A histidine, the only one in the target, sits in a short loop between helices, surrounded by acidic and hydrophobic side chains. The target is a bacterial TerB family tellurite resistance protein, and the binder is an antibody Fv modelled across that loop and the nearby helices.

Target sequence: MTQPQREALFDLLTLSIYADAHISLTEERLLESAFIAEGWDSEYPKSLFIDESFARAREMAESDDSIFDYINERAQVFTTKTAQKEVLGVVKGILKSDGETPEENEFYSLLVQALPKAK

Starting design: VH: EVKLVESGGGLVQPGGSLRLACATSGFTDIIYEISWVRQPPGKALEWLGFIITLGQSGTTEYSASVKGRFTISRDNSQSSLYLQMNTLRAEDSATYYCARNPDGVLFNLKYWGQGTLVTVSA VL: DIVMTQSPSSLAVSAGEKVTMNCKSSQSLSSPFGRRRKLAWYQQKPGQSPKLLIYWASTRASGVPDRFTGSGSGTDFALTISSVQAEDLAVYYCKQHGSGFTFGGGTKLEIK

Co-folded model of the target and the binder:
């Protein structure tokens, strides 16, 4: 993943936490883990990005229209088939670890619909 | 075992300041929420704000009624949260609670302290 | 800001009776993203701290008796106690978490 794609995935995960009001063990470990610490390639302070991501997600989760718009906006950085497979794989893994079916999950469905045509 | 204990309540004059503490124990979560909620005598519950933490990071949100006057903070070296209350008014007189989410469920306050009484009077 | 309106403000019933109290929000608390409704119910017995009863509109918190049932969607929500007991004497608050948190004004339940 590129740095913009890592940031977008983090924003999408924080949105799902606020919109669903539920933190899975897999999400907590992913947000804590080397995904954030390793491969993070930005001069912008990581702790400030995290705080801002939670703040943005909280604001956007206040209405259905803003949730939809936020998912659409963040999904645009996943422009290749490989990147789309990676982001969808992460979300599928989270849902399956919670005992959910990805095709029945509204967040997953919205993300699939939001992804641009792969190159 | 999850436990929250508020402290720092007391009598204060209008215009004064007071710092409440919320001592927490029995929590091992990486992401958790602590809210402050007050209740004037004989009145309804009123949410004041929360902090949501991830590692060293903490994101706060405040109700419109106290934004700019109250600040929620955390001591990274201790399991304590604080509510700094400035420019206190008579209508701030209440029992103040801190409350926390259960594991894996945000915004739903399962664990509550016993409350600490704040009285603002001349 | 989401306004929460509870009704009635108080009621008195005999033990064993069924009670329903209502909570209305100024905005929908439902979302097509996730099915979890942004509404909780709290019980506060005299002299005690509040206790979480119901979250996500209809999910009982652990240790809450089956006689407590939450229902509703959109802007209209209800808490039902199927067979009221003496220890259910309390004020009941609904709370939204869609935009900040807002508690309702409470419904005081008294046992005759």
């Amino acid at each position: 993943m590129t740095q913009p794609q890592r940031e977008a995935l983090f924003d999408l995960l924080t949105l799902s936490i606020y919109a669903d009001a539920h933190i899975s063990l897999t999400e907590e470990r992913l947000l804590e883990s080397a995904f954030i610490a390793e491969g993070w390639d930005s001069e912008y302070p990581k702790s400030l990005f995290i705080d801002e991501s939670f703040a943005r997600a909280r604001e956007m989760a206040e209405s259905d229209d803003s949730i939809f718009d936020y998912i659409n906006e963040r999904a645009q950085v996943f422009t290749t088939k490989t990147a789309q497979k990676e982001v969808l794989g992460v979300v599928k893994g989270i849902l399956k670890s919670d005992g959910e079916t990805p095709e029945e999950n509204e967040f997953y469905s919205l993300l699939v619909q939001a992804l641009p045509k792969a190159k | 075992e999850v436990k929250l204990v508020e402290s720092g309540g007391g009598l204060v004059q209008p215009g004064g300041s007071l710092r409440l503490a919320c001592a927490t124990s029995g929590f091992t979560d990486i992401i958790y929420e602590i809210s402050w909620v007050r209740q004037p005598p004989g009145k309804a519950l009123e949410w004041l704000g929360f902090i949501i933490t991830l590692g060293q990071s903490g994101t706060t949100e405040y109700s419109a009624s106290v934004k700019g006057r109250f600040t929620i903070s955390r001591d990274n070296s201790q399991s304590s949260l604080y509510l700094q209350m400035n420019t206190l008014r008579a209508e701030d007189s209440a029992t103040y609670y801190c409350a926390r989410n259960p594991d894996g469920v945000l915004f739903n306050l399962k664990y509550w302290g016993q409350g600490t009484l704040v009285t603002v009077s001349a | 800001d989401i306004v929460m309106t509870q009704s009635p403000s108080s009621l008195a019933v005999s033990a064993g009776e069924k009670v329903t109290m209502n909570c209305k929000s100024s905005q929908s608390l439902s979302s097509p993203f996730g099915r979890r409704r942004k509404l909780a119910w709290y019980q506060q017995k005299p002299g005690q701290s509040p206790k979480l009863l119901i979250y996500w509109a209809s999910t009982r918190a652990s240790g809450v008796p089956d006689r407590f049932t939450g229902s509703g969607s959109g802007t209209d929500f209800a808490l039902t106690i199927s067979s009221v007991q003496a220890e259910d004497l309390a004020v009941y608050y609904c709370k939204q978490h869609g935009s900040g948190f807002t508690f309702g004004g409470g419904t005081k339940l008294e046992i005759k």

Every structure and binding outcome here is a computer prediction, with nothing measured. Binder residues are marked VH or VL and numbered sequentially along each chain.

At the start, VL R36 and VL W56 rest against that histidine, target H22, while CDR-H3 forms backbone hydrogen bonds with target A21 and I23 on either side. CDR-H1 lies by target E28, and CDR-H2 covers target Y18, I50 and F54. Each step mutates the parent sequence, meaning the best design so far, and is compared with it.

Q: What does VH I52W/F107W do?

A: The variant is expected to be a weaker binder. VH I52 in CDR-H2 lies against target Y18 and F54, and VH F107 in CDR-H3 also meets Y18. With both tryptophans, the Fv cannot be placed reliably. Room around target Y18 may be limited, though either mutation could be responsible, and neither is kept.

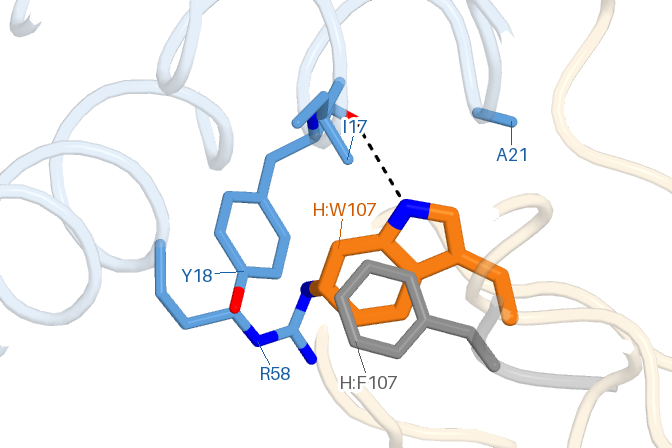
VH F107W, with the old side chain in gray, the new one in orange, and target I17, Y18, A21 and R58 in blue. Each close-up shows one of several predicted models, with close polar atoms joined by dashes; the text goes by what most predictions agree on, which may be fewer bonds.

Q: How does VH G104E fare together with VL S31L?

A: Weaker binding is predicted, so the parent sequence stays. VH G104 in CDR-H3 pairs its backbone with that of target I23, while VL S31 in CDR-L1 only grazes target D64. The variant has no dependable binding geometry, and the effects of the two mutations cannot be separated.

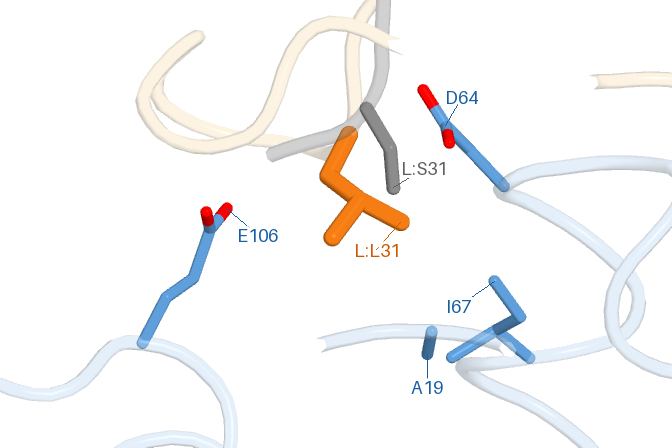
VL S31L beside target A19, D64, I67 and E106.

Q: What follows from VH G58I with VL F33S?

A: This pair is expected to give a weaker binder and is dropped. The backbone of VH G58 in CDR-H2 hydrogen-bonds to target D51. VL F33 in CDR-L1 sits against target A19, D20 and F107, and its backbone bonds to target E106. No trustworthy complex emerges for the variant; crowding near D51 and loss of the aromatic ring are both plausible causes.

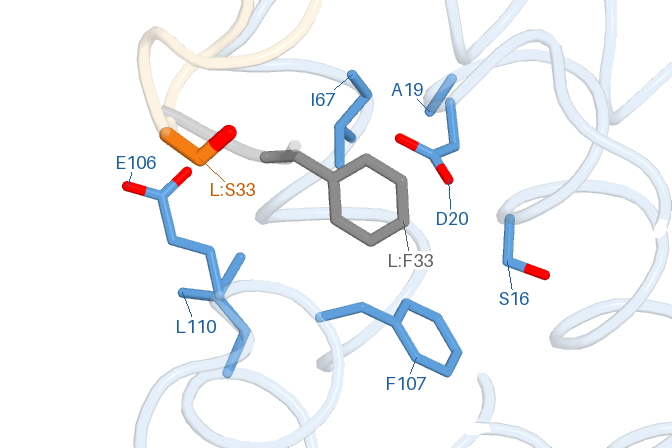
VL F33S, overlaid on the parent's pose, near target A19, D20, E106 and F107.

Q: What about VH F107H alone?

A: A weaker binder is expected, and phenylalanine stays. Its ring leans on target Y18, whereas the histidine variant's placement is uncertain. Histidine is smaller and more polar, so this spot may prefer a nonpolar ring of phenylalanine's size, a reading also consistent with the earlier tryptophan pair.

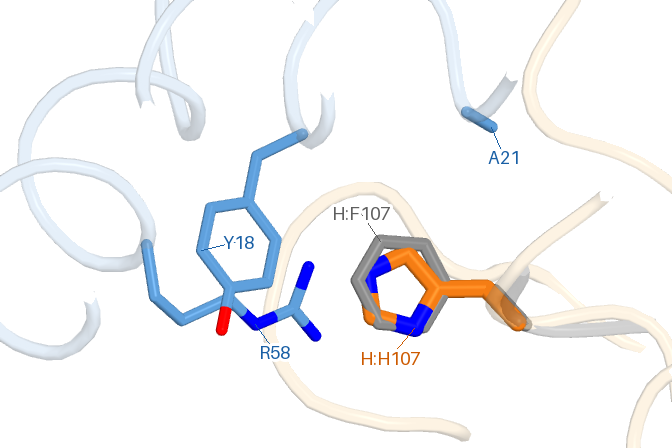
VH F107H, superimposed on the parent's pose, with target Y18, A21 and R58.

Q: What is the effect of VH L54F?

A: The design is expected to be a stronger binder and becomes the parent sequence. Leucine at this CDR-H2 position touches target I50 and F54. Phenylalanine keeps those partners and also reaches target F10, L31 and E32. The larger ring probably fills a mostly hydrophobic hollow between helices more completely.

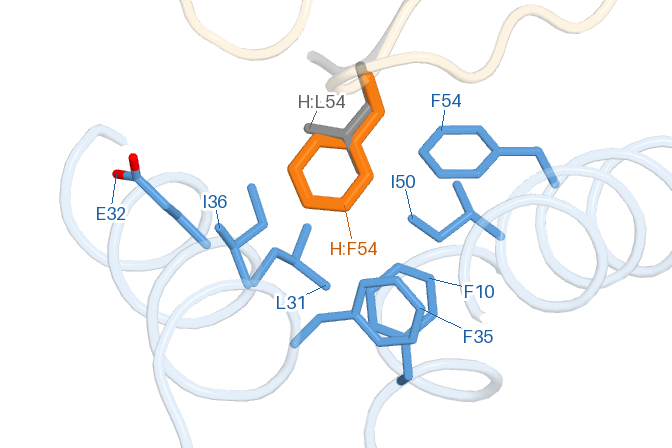
VH L54F among target F10, L31, E32, I50 and F54.

Q: How does VH G104S with VL F33Q compare?

A: It is predicted to bind more weakly and is set aside. In the parent, the VH G104 backbone bonds to target H22 and I23, and VL F33 contacts target A19, D20, E106 and F107. The new contacts cannot be read with confidence. A polar amide may be a poor substitute for the ring, but the serine could also contribute.

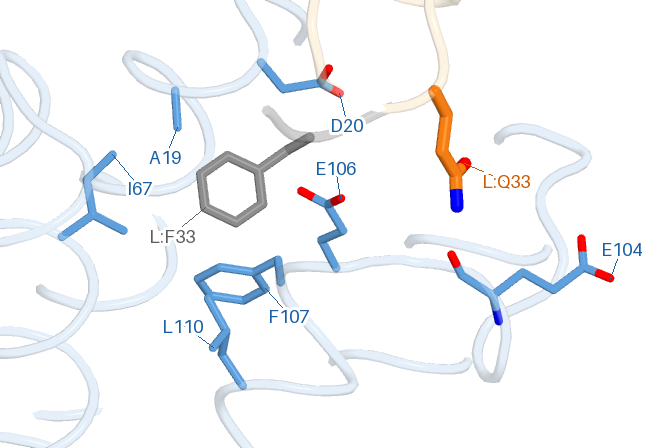
VL F33Q, placed on the parent's pose, with target A19, D20, E106 and F107.

Q: What happens with VH G104E by itself?

A: The result is expected to be a far weaker binder, so glycine remains. The backbone bonds to target H22 and I23 give way to a complex too uncertain to interpret. Glycine may suit this close approach of two backbones because it has no side chain, while glutamate brings both bulk and negative charge to an acidic target.

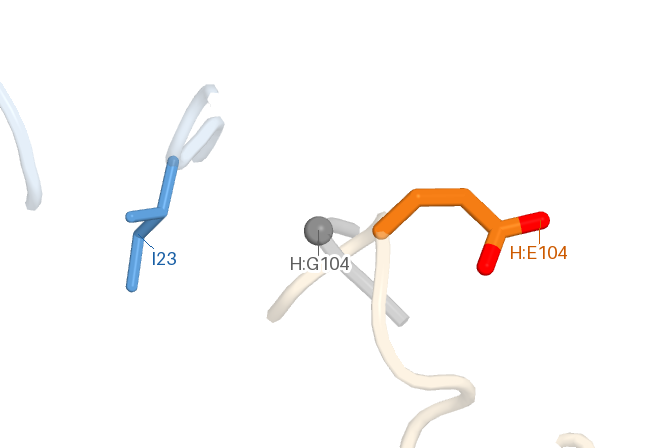
VH G104E, overlaid on the parent's pose, next to target I23.

Q: And VH G104N combined with VL F33R?

A: Binding is expected to weaken, and neither mutation is retained. The glycine facing target H22 and I23 gains a side chain, and the ring against target A19 and F107 becomes a flexible cation. Arginine might in principle pair with target D20 or E106, but there is no reliable structure to show it.

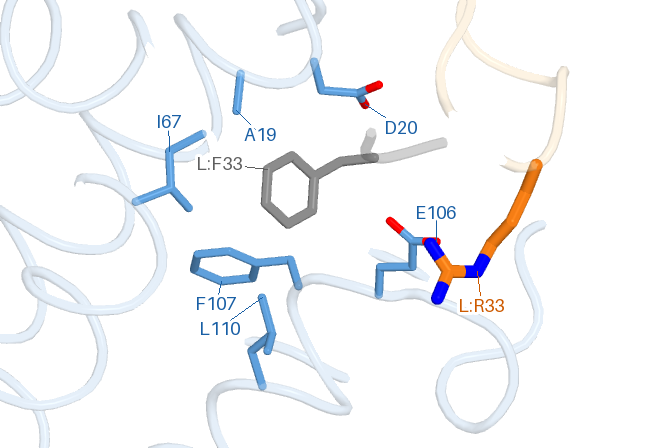
VL F33R, superimposed on the parent's pose, near target A19, D20, E106 and F107.

Q: What does VH V105G change?

A: It makes for a much weaker predicted binder and is discarded. VH V105 in CDR-H3 only brushes target A21 and H22, so direct contacts do not explain the size of the loss. The glycine variant finds no convincing placement. Perhaps the branched valine steadies the loop so that its neighbours can bond to the target backbone.

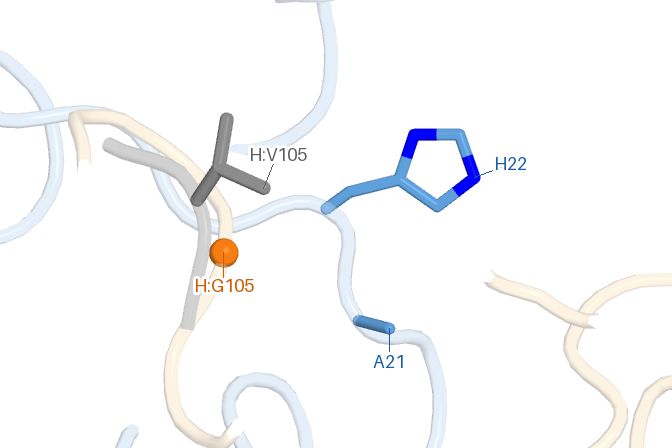
VH V105G alongside target A21 and H22.

Q: Where does VH D29R with VL G34R lead?

A: A stronger binder is expected, and both mutations enter the parent sequence. VH D29 in CDR-H1 holds a negative charge close to target E28. Arginine instead forms a salt bridge with E28, lies along target L25 and hydrogen-bonds to the target I23 backbone.

In CDR-L1, VL G34 has no lasting contact, whereas arginine meets target A19 and bonds to the backbone of target A61. Elsewhere, VH L106 gains contact with target Y18, VL S31 loses its bond to target A19, and VL F33 leaves target D20. Turning repulsion into attraction probably helps, although this step cannot divide the credit between the arginines.

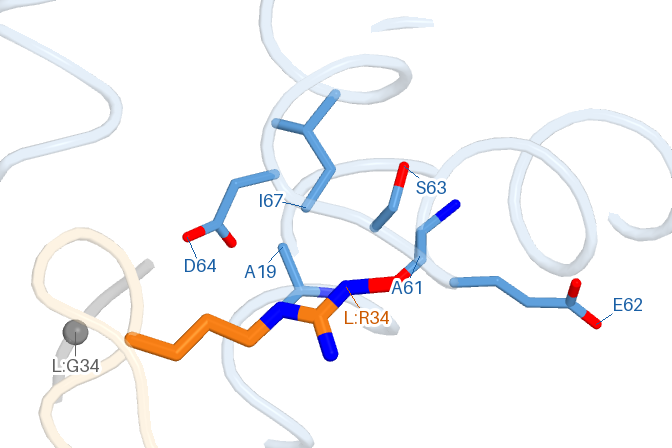
VL G34R, with the old binder overlaid on the new pose, near target A19, A61, S63 and D64.

Q: What comes of VH R29D with VL F33S?

A: The variant is expected to be a weaker binder, leaving the parent sequence unchanged. Aspartate gives up the salt bridge and again faces the like charge of target E28. VL F33, here nestled among target A19, D64, I67, E106, F107 and L110, becomes a serine with hydrogen bonds to target D20 and E100. VH I31 also loses its hold on target E28. The new polar bonds apparently do not repay the combined losses.

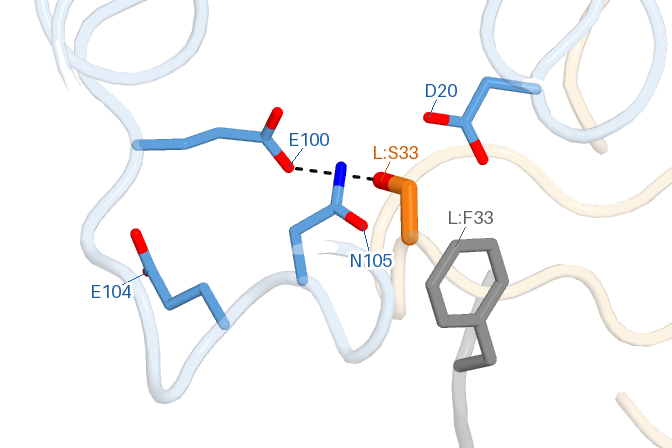
VL F33S, with the old binder placed on the new pose, beside target D20, E100, E104 and N105.

Q: How does VH R29F with VL R34G turn out?

A: A far weaker binder is predicted, so both arginines stay. VH F29 loses the salt bridge to target E28 and merely skims target L25, T26 and E27. VL G34 gives up target A19 and A61, barely reaching target E106. The Fv shifts, with VH I30 leaving target E28 and E32 while VH F50 meets target R58. The arginines may together help set the binder's orientation.

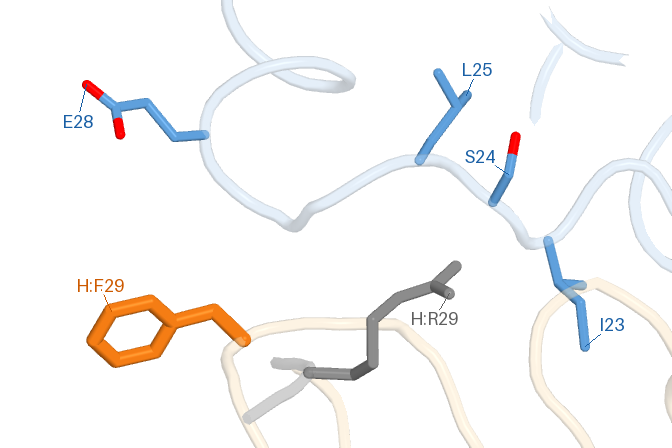
VH R29F with target I23, S24, L25 and E28.

Q: What is the outcome of VH G104I?

A: This design is expected to be a weaker binder and is not carried forward. Isoleucine preserves the backbone bond to target I23 and adds packing against target H22 and I23. However, VH L106 loses target Y18, and VH F107 loses target R58. A side chain here may displace the rest of CDR-H3, which would fit the glutamate, serine and asparagine variants too.

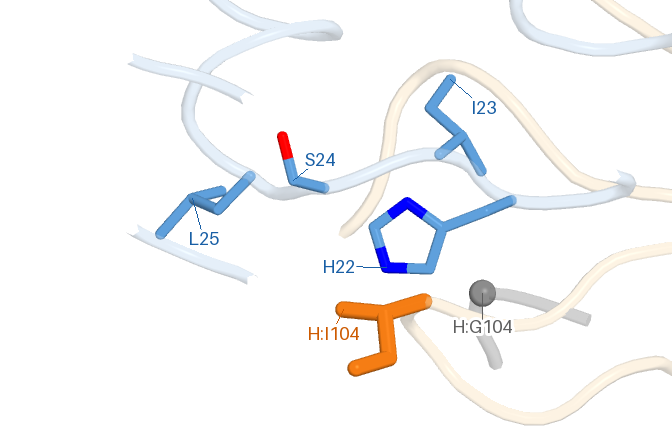
VH G104I beside target H22, I23, S24 and L25.

Q: What does VL P32N/K38R do?

A: The pair is expected to make a stronger binder and joins the parent sequence. Both positions lie in CDR-L1. VL P32 grazes target E106, the asparagine grazes target D64, and neither residue at VL 38 holds a steady target contact. These contacts do not explain the gain. VL R34 now also rests on target S63, so one or both mutations may act through the loop's shape.

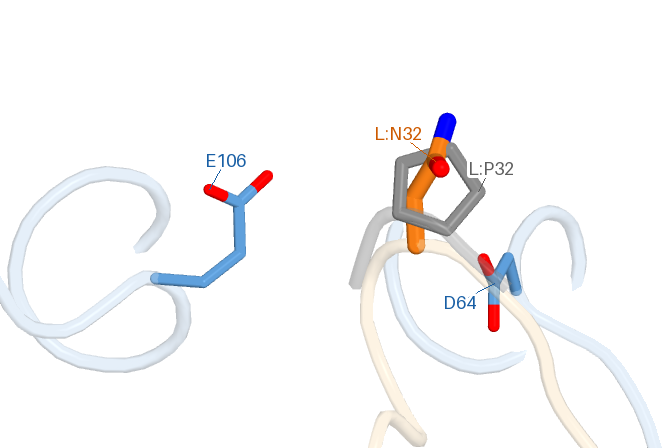
VL P32N near target D64 and E106.

Q: How does VH L106F fare?

A: Predicted binding is much weaker, and leucine is retained. VH L106 in CDR-H3 fits against target A21 and I23 and pairs with the A21 backbone. Phenylalanine keeps all this and adds target I17 and H22, yet VH F107 parts from target R58 and VL R34 from target S63. The ring may act as a wedge, gaining local contact at the expense of the wider fit.

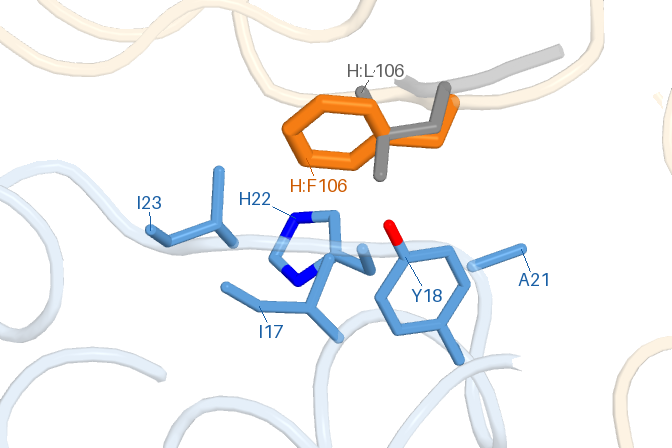
VH L106F among target I17, Y18, A21, H22 and I23.

Q: What results from VH G55E/T59P?

A: The variant is expected to be a weaker binder and is not adopted. In CDR-H2, VH G55 has no steady partner, while glutamate forms a salt bridge with target K46. Proline keeps the threonine's contact with target F54 and adds target D51. Despite these and other gains, VH F107 loses target A21, and VL R34 loses target A61 and S63. Removing a glycine and adding a proline both restrict the backbone, which may alter how the Fv sits.

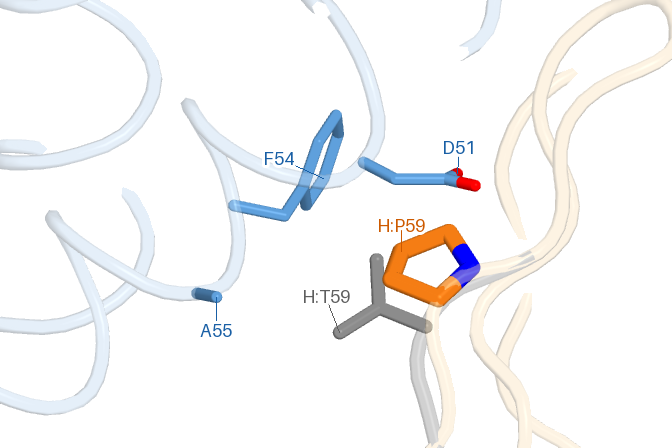
VH T59P with target D51, F54 and A55.

The best design overall carries VH D29R/L54F and VL P32N/G34R/K38R. It is expected to be a far stronger binder than the starting design, although its modelled interface is only moderately certain.

Final design: VH: EVKLVESGGGLVQPGGSLRLACATSGFTRIIYEISWVRQPPGKALEWLGFIITFGQSGTTEYSASVKGRFTISRDNSQSSLYLQMNTLRAEDSATYYCARNPDGVLFNLKYWGQGTLVTVSA VL: DIVMTQSPSSLAVSAGEKVTMNCKSSQSLSSNFRRRRRLAWYQQKPGQSPKLLIYWASTRASGVPDRFTGSGSGTDFALTISSVQAEDLAVYYCKQHGSGFTFGGGTKLEIK

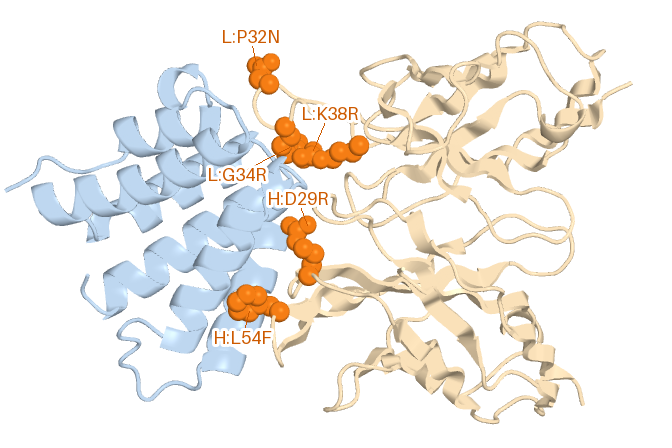
The whole final complex, with the target in pale blue, the binder in pale orange and the side chains that differ from the start as orange spheres.

For this target, the predictions favor a CDR-H3 that pairs backbone to backbone with target A21 and I23. That calls for glycine at VH 104, valine at VH 105 and leucine at VH 106, with phenylalanine at VH 107 against target Y18 and R58. They also favor an aromatic ring at VH 54, reaching target F10, L31, I50 and F54. Phenylalanine at VL 33 appears to suit target I67, F107 and L110, though it is only ever replaced alongside another mutation.

Around these patches, the predictions favor positive charge facing the target's acids. In the final model VH R29 pairs with target E28, VL R34 with target D64, and the unchanged VL R36 with target D20. They argue against an acid next to target E28, added bulk at VH 104 or VH 106, glycine at VH 105 and histidine at VH 107. A new local contact is best judged together with what the rest of the modelled interface gives up.